The target was TusB, a sulfurtransferase complex subunit from Gammaproteobacteria.

Target sequence: MATLYQLNAPYKLACCLKLLTATDRLVLIESAVALVVDTHFLKQLPVGLKVFALNDDLQARGLLNACPAAVQAISDTQWVAESLEADRVCSW

Starting binder sequence: SALEDIKRRLEALKEQLKEALAKFVGGAIDAEEVLEELRPIRREFRRVRAEAQKFPVLPEEISNLLHIVGTSLALFMRVGEAQAERDRAARQ

Predicted complex (target, then binder):
Amino acid sequence: MATLYQLNAPYKLACCLKLLTATDRLVLIESAVALVVDTHFLKQLPVGLKVFALNDDLQARGLLNACPAAVQAISDTQWVAESLEADRVCSW
Amino acid sequence: SALEDIKRRLEALKEQLKEALAKFVGGAIDAEEVLEELRPIRREFRRVRAEAQKFPVLPEEISNLLHIVGTSLALFMRVGEAQAERDRAARQ
Repeated sequence: MATLYQLNAPYKLACCLKLLTATDRLVLIESAVALVVDTHFLKQLPVGLKVFALNDDLQARGLLNACPAAVQAISDTQWVAESLEADRVCSW
Repeated sequence: SALEDIKRRLEALKEQLKEALAKFVGGAIDAEEVLEELRPIRREFRRVRAEAQKFPVLPEEISNLLHIVGTSLALFMRVGEAQAERDRAARQ
């Protein structure tokens, strides 16, 4: 079962990590996009987990150019597409 | 059965959302046009959800479909409304 996890604040990552698997997907929204500049962020994730961050939220915080290659900046319409393709959606 | 009918209708709504998204992303319809397409989808979803609520316990597959369709529809409408507002502002 592939779950799309939507995380809207950085502090929620610790609890979310307990549930994430390599077949899941993680979308960073709102203030959670700040995790893209956290040097330990990617190291904590399951190998193979796809990680997205909303382009508009990154841009609003001046983080778009700081987004690492391992995190894909996605549009709002790509976010809708991901929610439709998941087996479950879970918002933190 | 009534549960199989509910499942079939939710699967159809999910497909209709994917089709509307493809048209919107591909530029065949604009934000106001996609909102017009989403309204009858929302109407049918509310009808199906109301019928599903008559069952005290739903199969997990149907419960997941209700959540995916409901969450994706709400998100898609928000995205469409935001884009329509931006389009109107750009014309002024």

All structures and effects described here are predictions from a structural model, plausible but untested by experiment.

## Round 1: K14Y

The starting design served as the first parent. Its Lys14, on helix 1, rested against target Leu84 and was changed to tyrosine. The modelled interface deteriorated sharply. The variant could not be placed reliably on the target, so its contacts were unknown; a rigid ring may have fitted poorly where a flexible chain had lain.

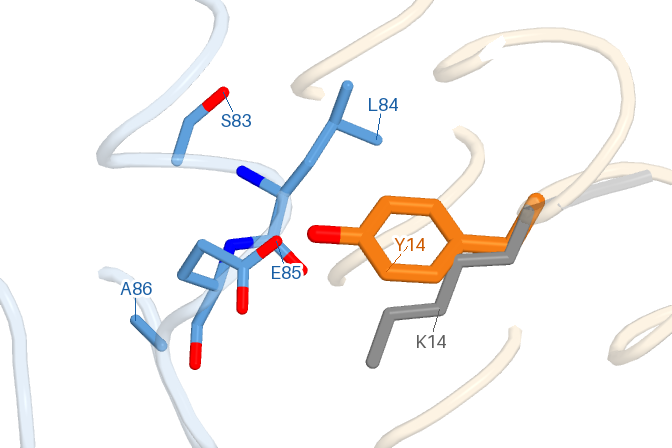
K14Y laid onto the parent's pose, with the old side chain gray, the new one orange and target Ser83, Leu84, Glu85 and Ala86 blue. Each close-up shows one of several predicted models, with close polar atoms joined by dashes; only those that persist from model to model count as bonds in the text.

## Round 2: V79R

Binder Val79, on helix 3, touched target Asp76 and was replaced by arginine. The change was predicted to impair binding and was dropped. Arginine reached target Thr77 as well as Asp76 but formed no salt bridge, so it probably brought a long, charged chain into the interface with little compensation.

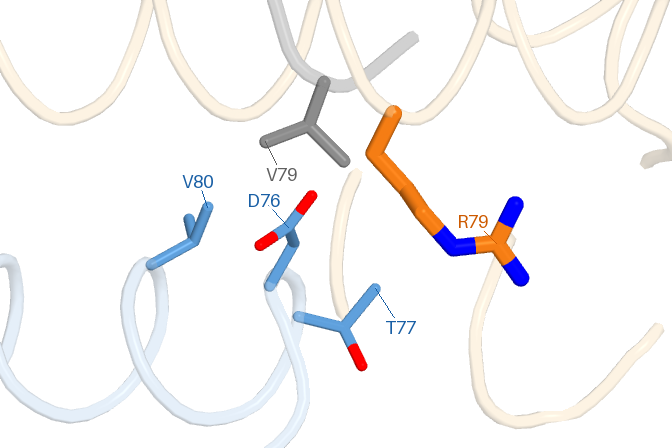
V79R beside target Asp76, Thr77 and Val80.

## Round 3: K18R and L21N

On binder helix 1, Lys18 lay against target Leu84 and formed a salt bridge with Glu85, while Leu21 covered target Val80 and Ala81. With arginine and asparagine in their places, predicted binding was essentially unchanged, and the parent stayed.

Arg18 kept the salt bridge but left Leu84. Asn21 kept Val80, lost Ala81 and hydrogen-bonded to the backbone of target Thr77. Binder His67, Ile68 and Thr71 also gained contact with target Arg88, Leu84 and Val89, respectively. These additions may have offset the lost nonpolar contact.

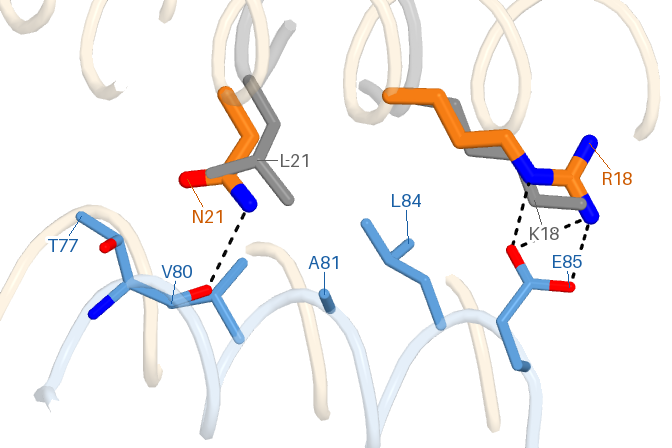
K18R and L21N with target Thr77, Val80, Ala81, Leu84 and Glu85.

## Round 4: T71F

Thr71, on binder helix 3, only grazed target Val89 and was changed to phenylalanine. The modelled interaction became much stronger, and this variant became the parent. The ring contacted target Gln6, Trp79, Ser83 and Val89. It probably filled a hollow between the target's helix and strands that threonine was too short to occupy.

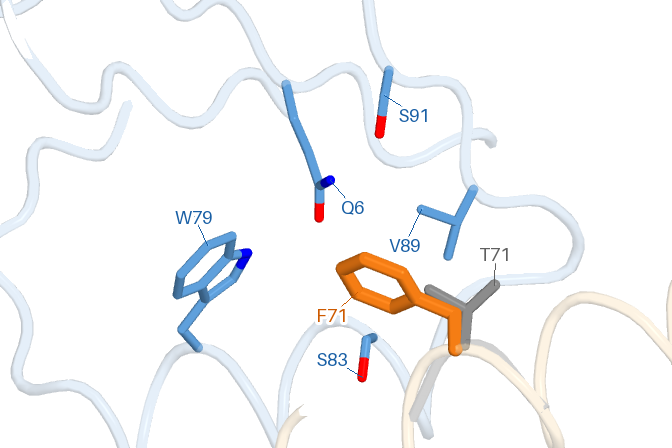
T71F among target Gln6, Trp79, Ser83, Val89 and Ser91.

## Round 5: K14R and F71L

In the new parent, binder Lys14 touched target Leu84 and hydrogen-bonded to its backbone, while Phe71 sat among target Gln6, Trp79, Ser83 and Val89. Changing them to arginine and leucine gave a predicted loss, and the pair was set aside.

Arg14 added a hydrogen bond to the backbone of target Ala86, but Leu71 retained only Val89, and binder Ile68 lost contact with target Arg88. Removal of the ring seemed the likelier cause, although the two changes were not separated.

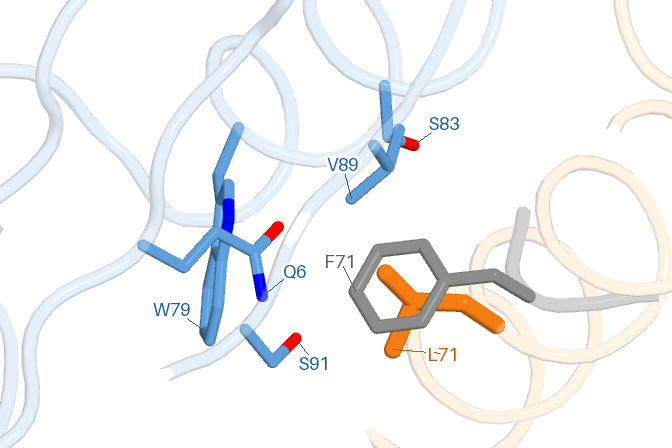
F71L with target Gln6, Trp79, Ser83, Val89 and Ser91.

## Round 6: I68Y and S72Q

On binder helix 3, Ile68 leaned on target Asp87 and Arg88, and Ser72 hydrogen-bonded to target Ser83 while touching Leu84. Their replacement by tyrosine and glutamine was predicted to be severely damaging. No dependable bound arrangement emerged. Both side chains had grown, so crowding was plausible, but either could have been responsible.

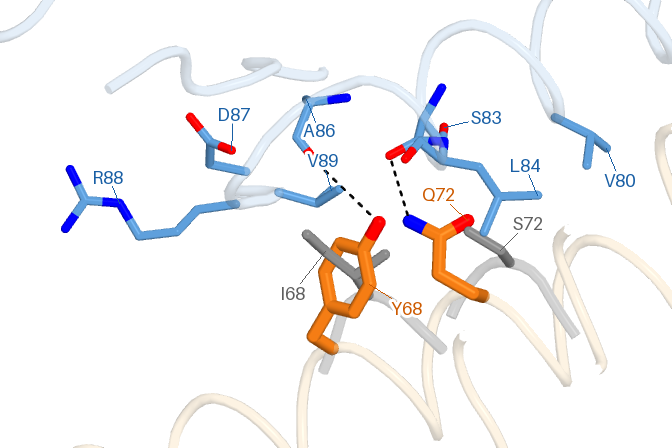
I68Y and S72Q with target Val80, Ser83, Leu84, Ala86, Asp87, Arg88 and Val89.

## Round 7: F76Y

Binder Phe76, on helix 3, met target Val80 and was changed to tyrosine, which added only a hydroxyl. The modelled interaction got far weaker. Tyrosine still met Val80, so the contacts did not explain the loss. One possibility was that the hydroxyl became buried without a hydrogen-bond partner.

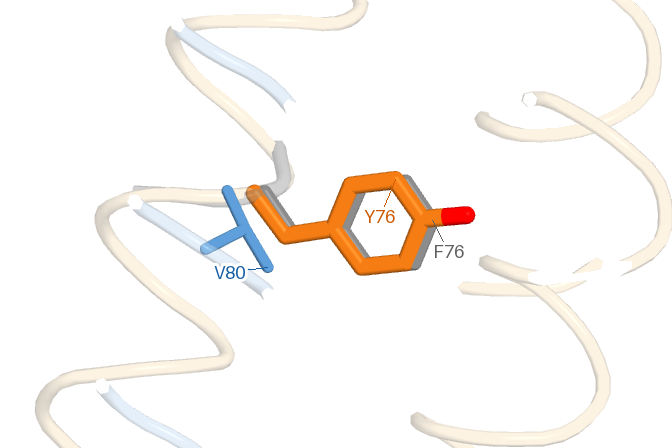
F76Y next to target Val80.

## Round 8: S72Y

Binder Ser72, hydrogen-bonded to target Ser83 and in contact with Leu84, was changed on its own to tyrosine. A large predicted loss followed, and the model found no trustworthy placement for the binder. Together with round 6, this suggested that helix 3 ran too close to the target here to admit a large side chain, though losing the serine's hydrogen bond may also have mattered.

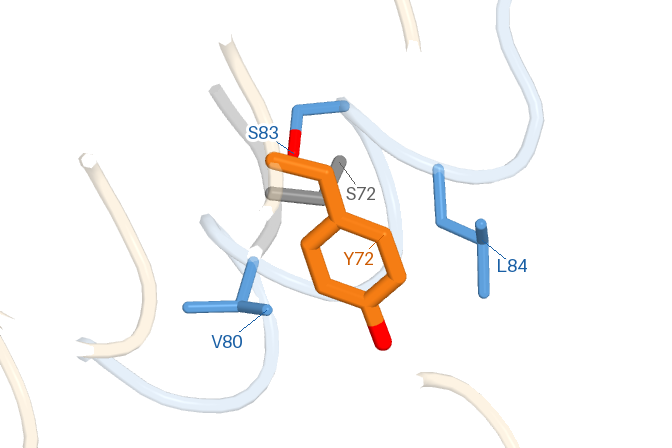
S72Y with target Val80, Ser83 and Leu84.

## Round 9: N64T

Asn64, early in binder helix 3, lay against target Arg88 and became threonine. The change was predicted to be tolerated, without benefit, and was not carried forward. Threonine only brushed target Asp87 and Arg88, which suggested that the asparagine's contact had contributed little.

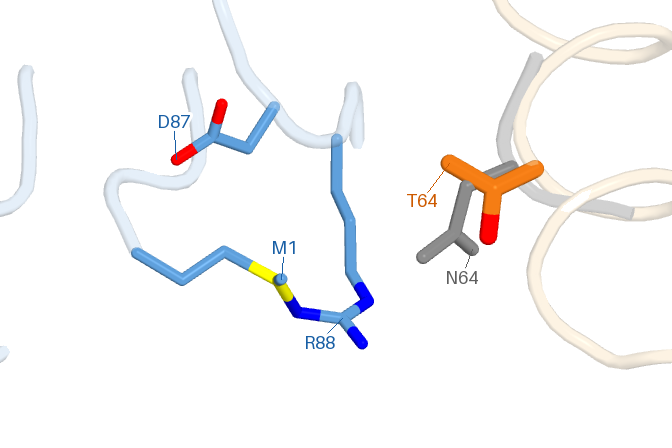
N64T near target Met1, Asp87 and Arg88.

## Round 10: L17V

Binder Leu17, on helix 1, touched target Leu84 and was shortened to valine. The modelled interface held about level, and the parent was retained. Valine still reached Leu84, so a somewhat smaller nonpolar side chain appeared sufficient.

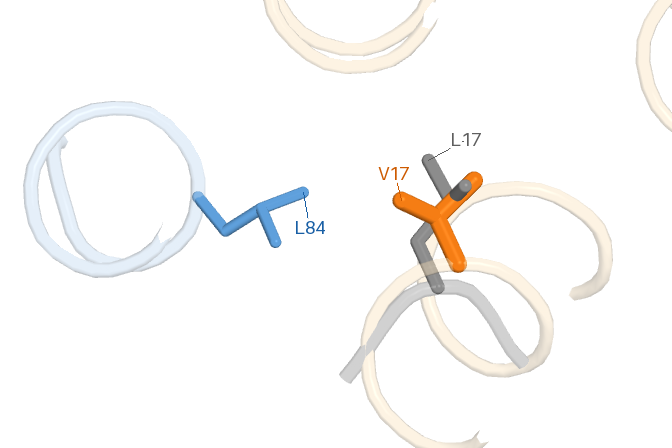
L17V beside target Leu84.

## Round 11: L21K and F71Y

Binder Leu21, over target Val80 and Ala81, became lysine, and binder Phe71, among target Gln6, Trp79, Ser83 and Val89, became tyrosine. Together they were predicted to impair binding greatly.

Lys21 lost Val80. Tyr71 hydrogen-bonded to Gln6 but lost Trp79, while binder Ile68 picked up target Val89. The new interactions apparently could not repay the lost hydrophobic contact, though each change's share was unknown.

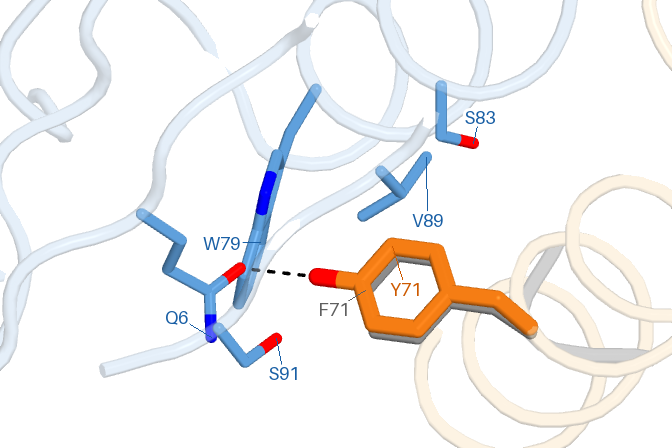
F71Y among target Gln6, Trp79, Ser83, Val89 and Ser91.

## Round 12: K14R and H67D

Binder Lys14 touched target Leu84 and hydrogen-bonded to its backbone, and His67, on binder helix 3, did the same with target Val89. They were changed to arginine and aspartate. The modelled interface improved, and both changes entered the parent.

Arg14 kept the lysine's interactions and also bonded to the backbone of target Ala86, whereas Asp67 lost the hydrogen bond and hardly reached Val89. Arginine may have suited the exposed carbonyls at the end of the target's helix, and aspartate may have felt a distant attraction to target Arg88. Neither was tried alone, and K14R had also been part of the predicted loss in round 5, so the credit belonged to the pair.

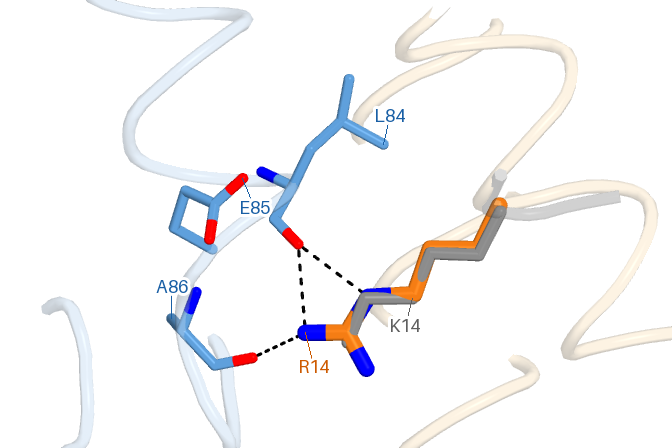
K14R with target Leu84, Glu85 and Ala86.

## Round 13: F76I

Binder Phe76, against target Val80, was this time replaced by isoleucine. The modelled interaction weakened, so phenylalanine stayed. As in round 7, the Val80 contact survived and offered no explanation. Both results would fit a position that needed the particular shape and nonpolar character of phenylalanine.

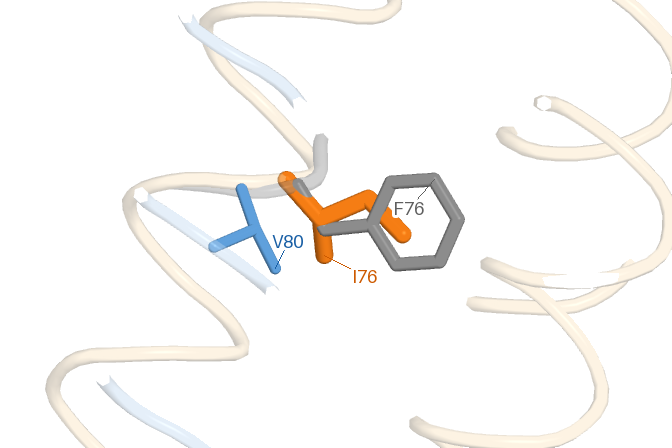
F76I next to target Val80.

## Round 14: K18H and R78I

Binder Lys18, which touched target Leu84 and paired with Glu85, became histidine. Arg78, on binder helix 3, had only marginal contact with target Trp79 and became isoleucine. The result was a heavy predicted loss.

His18 touched Leu84 and Glu85 without a salt bridge, Ile78 made no lasting contact with the target, and binder Arg14 no longer rested against Leu84. The missing charge pair was a likely contributor, but an effect of removing Arg78 could not be excluded.

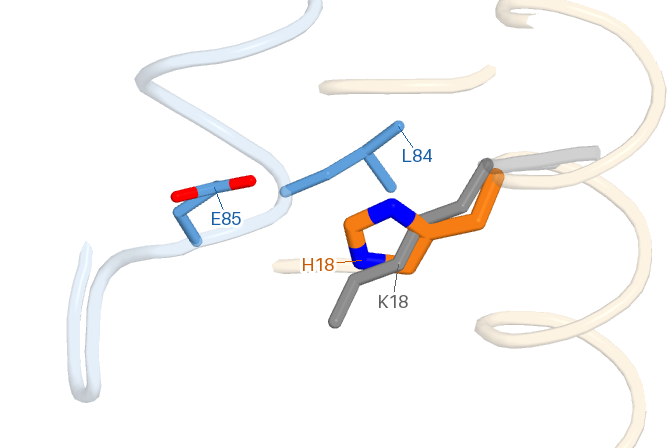
K18H beside target Leu84 and Glu85.

## Round 15: I68V

Binder Ile68, in contact with target Asp87 and Arg88, was trimmed to valine. This was predicted to be advantageous, and the variant became the parent. Valine kept Arg88 and no longer touched Asp87. The smaller side chain may have eased crowding at the target's loop or left the aspartate more open to water, although the contacts alone did not establish why.

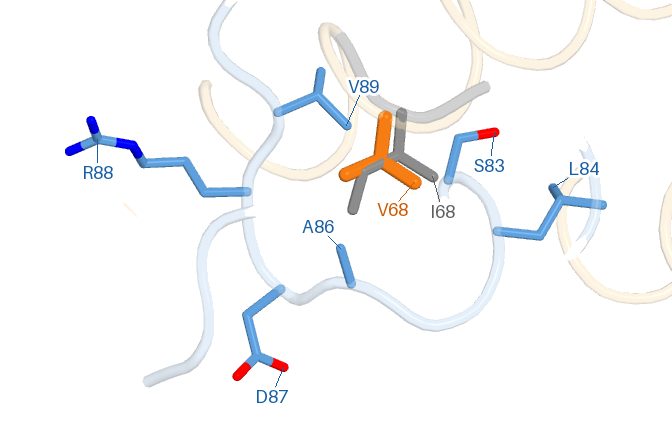
I68V with target Ser83, Leu84, Ala86, Asp87, Arg88 and Val89.

## Round 16: D67P and L75V

On binder helix 3, Asp67 skimmed target Val89, and Leu75 sat against target Trp79 and Val80. With proline and valine substituted, the modelled interface deteriorated. Both positions kept their partners, leaving the cause unclear. Proline can distort a helix, and valine is shorter and less helix-favoring than leucine, so either could have loosened the fit.

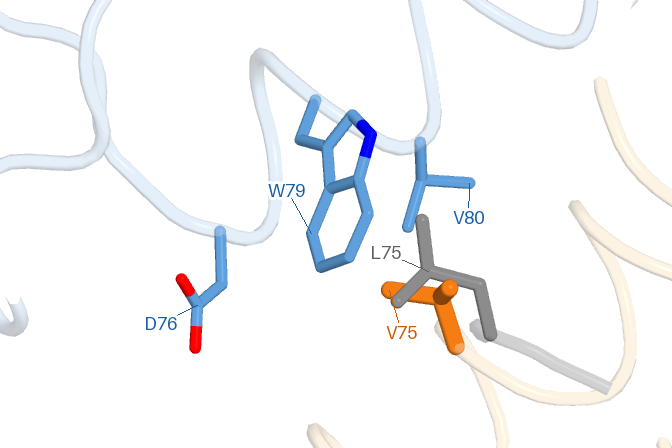
L75V with target Asp76, Trp79 and Val80.

## Round 17: L17A and L75F

Binder Leu17, touching target Leu84, became alanine, and binder Leu75, touching target Trp79 and Val80, became phenylalanine. The combination was predicted to be highly damaging. No partner was lost, and Phe75 even reached target Asp76, so the contacts did not account for the outcome. The ring may have been too bulky, or alanine too small to support the packing around Leu84.

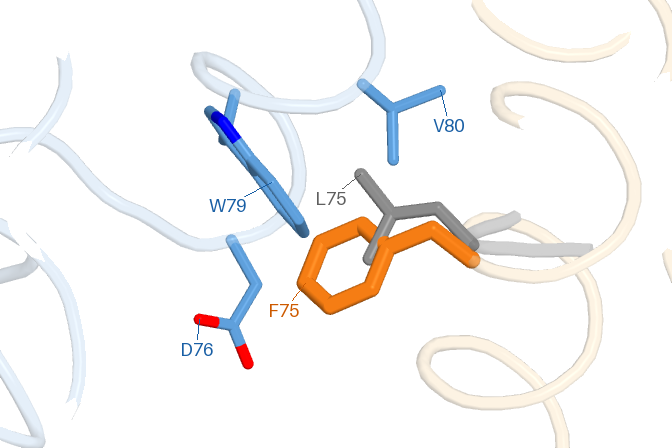
L75F with target Asp76, Trp79 and Val80.

## Round 18: K18L and V68K

Binder Lys18, lying along target Leu84 and salt-bridged to Glu85, was changed to leucine, and binder Val68, against target Arg88, to lysine. The modelled interaction grew weaker, and the parent was kept.

Leu18 retained Leu84 but could not pair with Glu85. Lys68 left Arg88 and hydrogen-bonded to the backbone of target Leu84 and Ala86. The lost salt bridge may have been costly, or Lys68 may have competed with binder Arg14 for the same carbonyls.

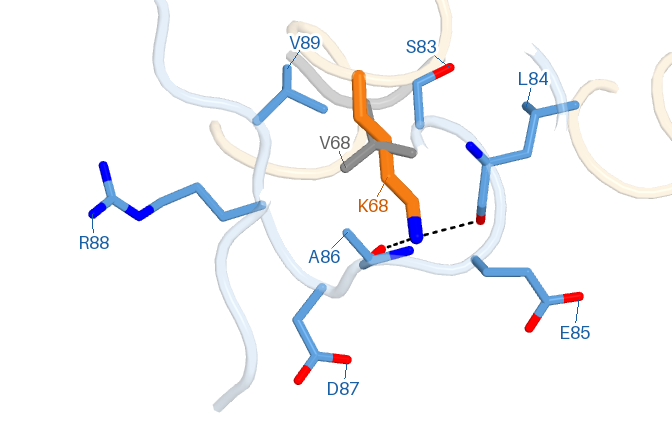
V68K with target Ser83, Leu84, Glu85, Ala86, Asp87, Arg88 and Val89.

## The best design

The best design was the variant from round 15: SALEDIKRRLEALREQLKEALAKFVGGAIDAEEVLEELRPIRREFRRVRAEAQKFPVLPEEISNLLDVVGFSLALFMRVGEAQAERDRAARQ

It carried K14R, H67D, I68V and T71F. Its interface was modelled with confidence and was greatly improved over that of the starting design. In this complex, binder Arg14 kept its hydrogen bond to the backbone of target Leu84, but the one to Ala86 was no longer seen.

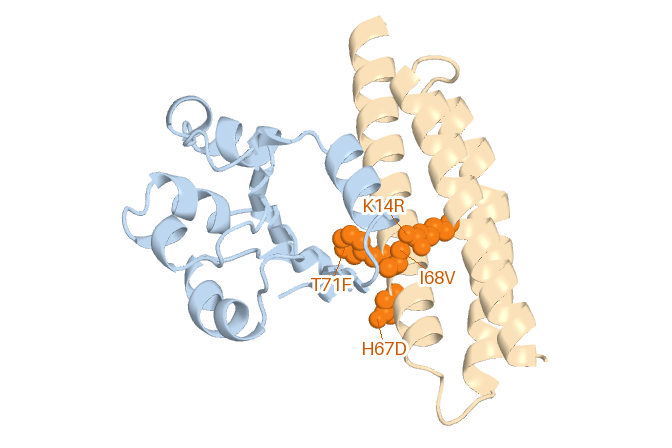
The whole final complex, with the target pale blue, the binder pale orange and the side chains that differ from the start as orange spheres.

## What TusB wants from a binder

The predictions favored two binder helices covering the target helix from Asp76 to Glu85 and the neighboring strands. The largest predicted gain came from phenylalanine at binder position 71, against target Gln6, Trp79, Ser83 and Val89. Along the same helix, the model preferred a small serine at 72 bonded to target Ser83, leucine at 75 over target Trp79 and Val80, and phenylalanine at 76 on Val80. Compact valines suited position 68, beside target Arg88, and position 79, beside target Asp76.

On helix 1, the predictions favored long, positive side chains around target Leu84: lysine or arginine at 18 to pair with target Glu85, and arginine at 14 to reach the backbone, the latter advantageous in company with aspartate at 67. Binder Leu17 and Leu21 supplied nonpolar cover, as did Phe24 and Val25, which touched target Thr77 and were never varied. Valine at 17 and threonine at 64 were tolerated, as was asparagine at 21 alongside K18R.

The predictions argued against tyrosine at binder positions 14, 72 and 76, isoleucine at 76 and arginine at 79. Less certainly, because the changes came in pairs, they disfavored losing the salt bridge to target Glu85, replacing binder Phe71 or Leu75, enlarging position 68, and placing lysine at 21 or proline in helix 3. Added hydrogen bonds or contacts did not reliably bring a predicted gain; a side chain that fitted the available space appeared to matter more.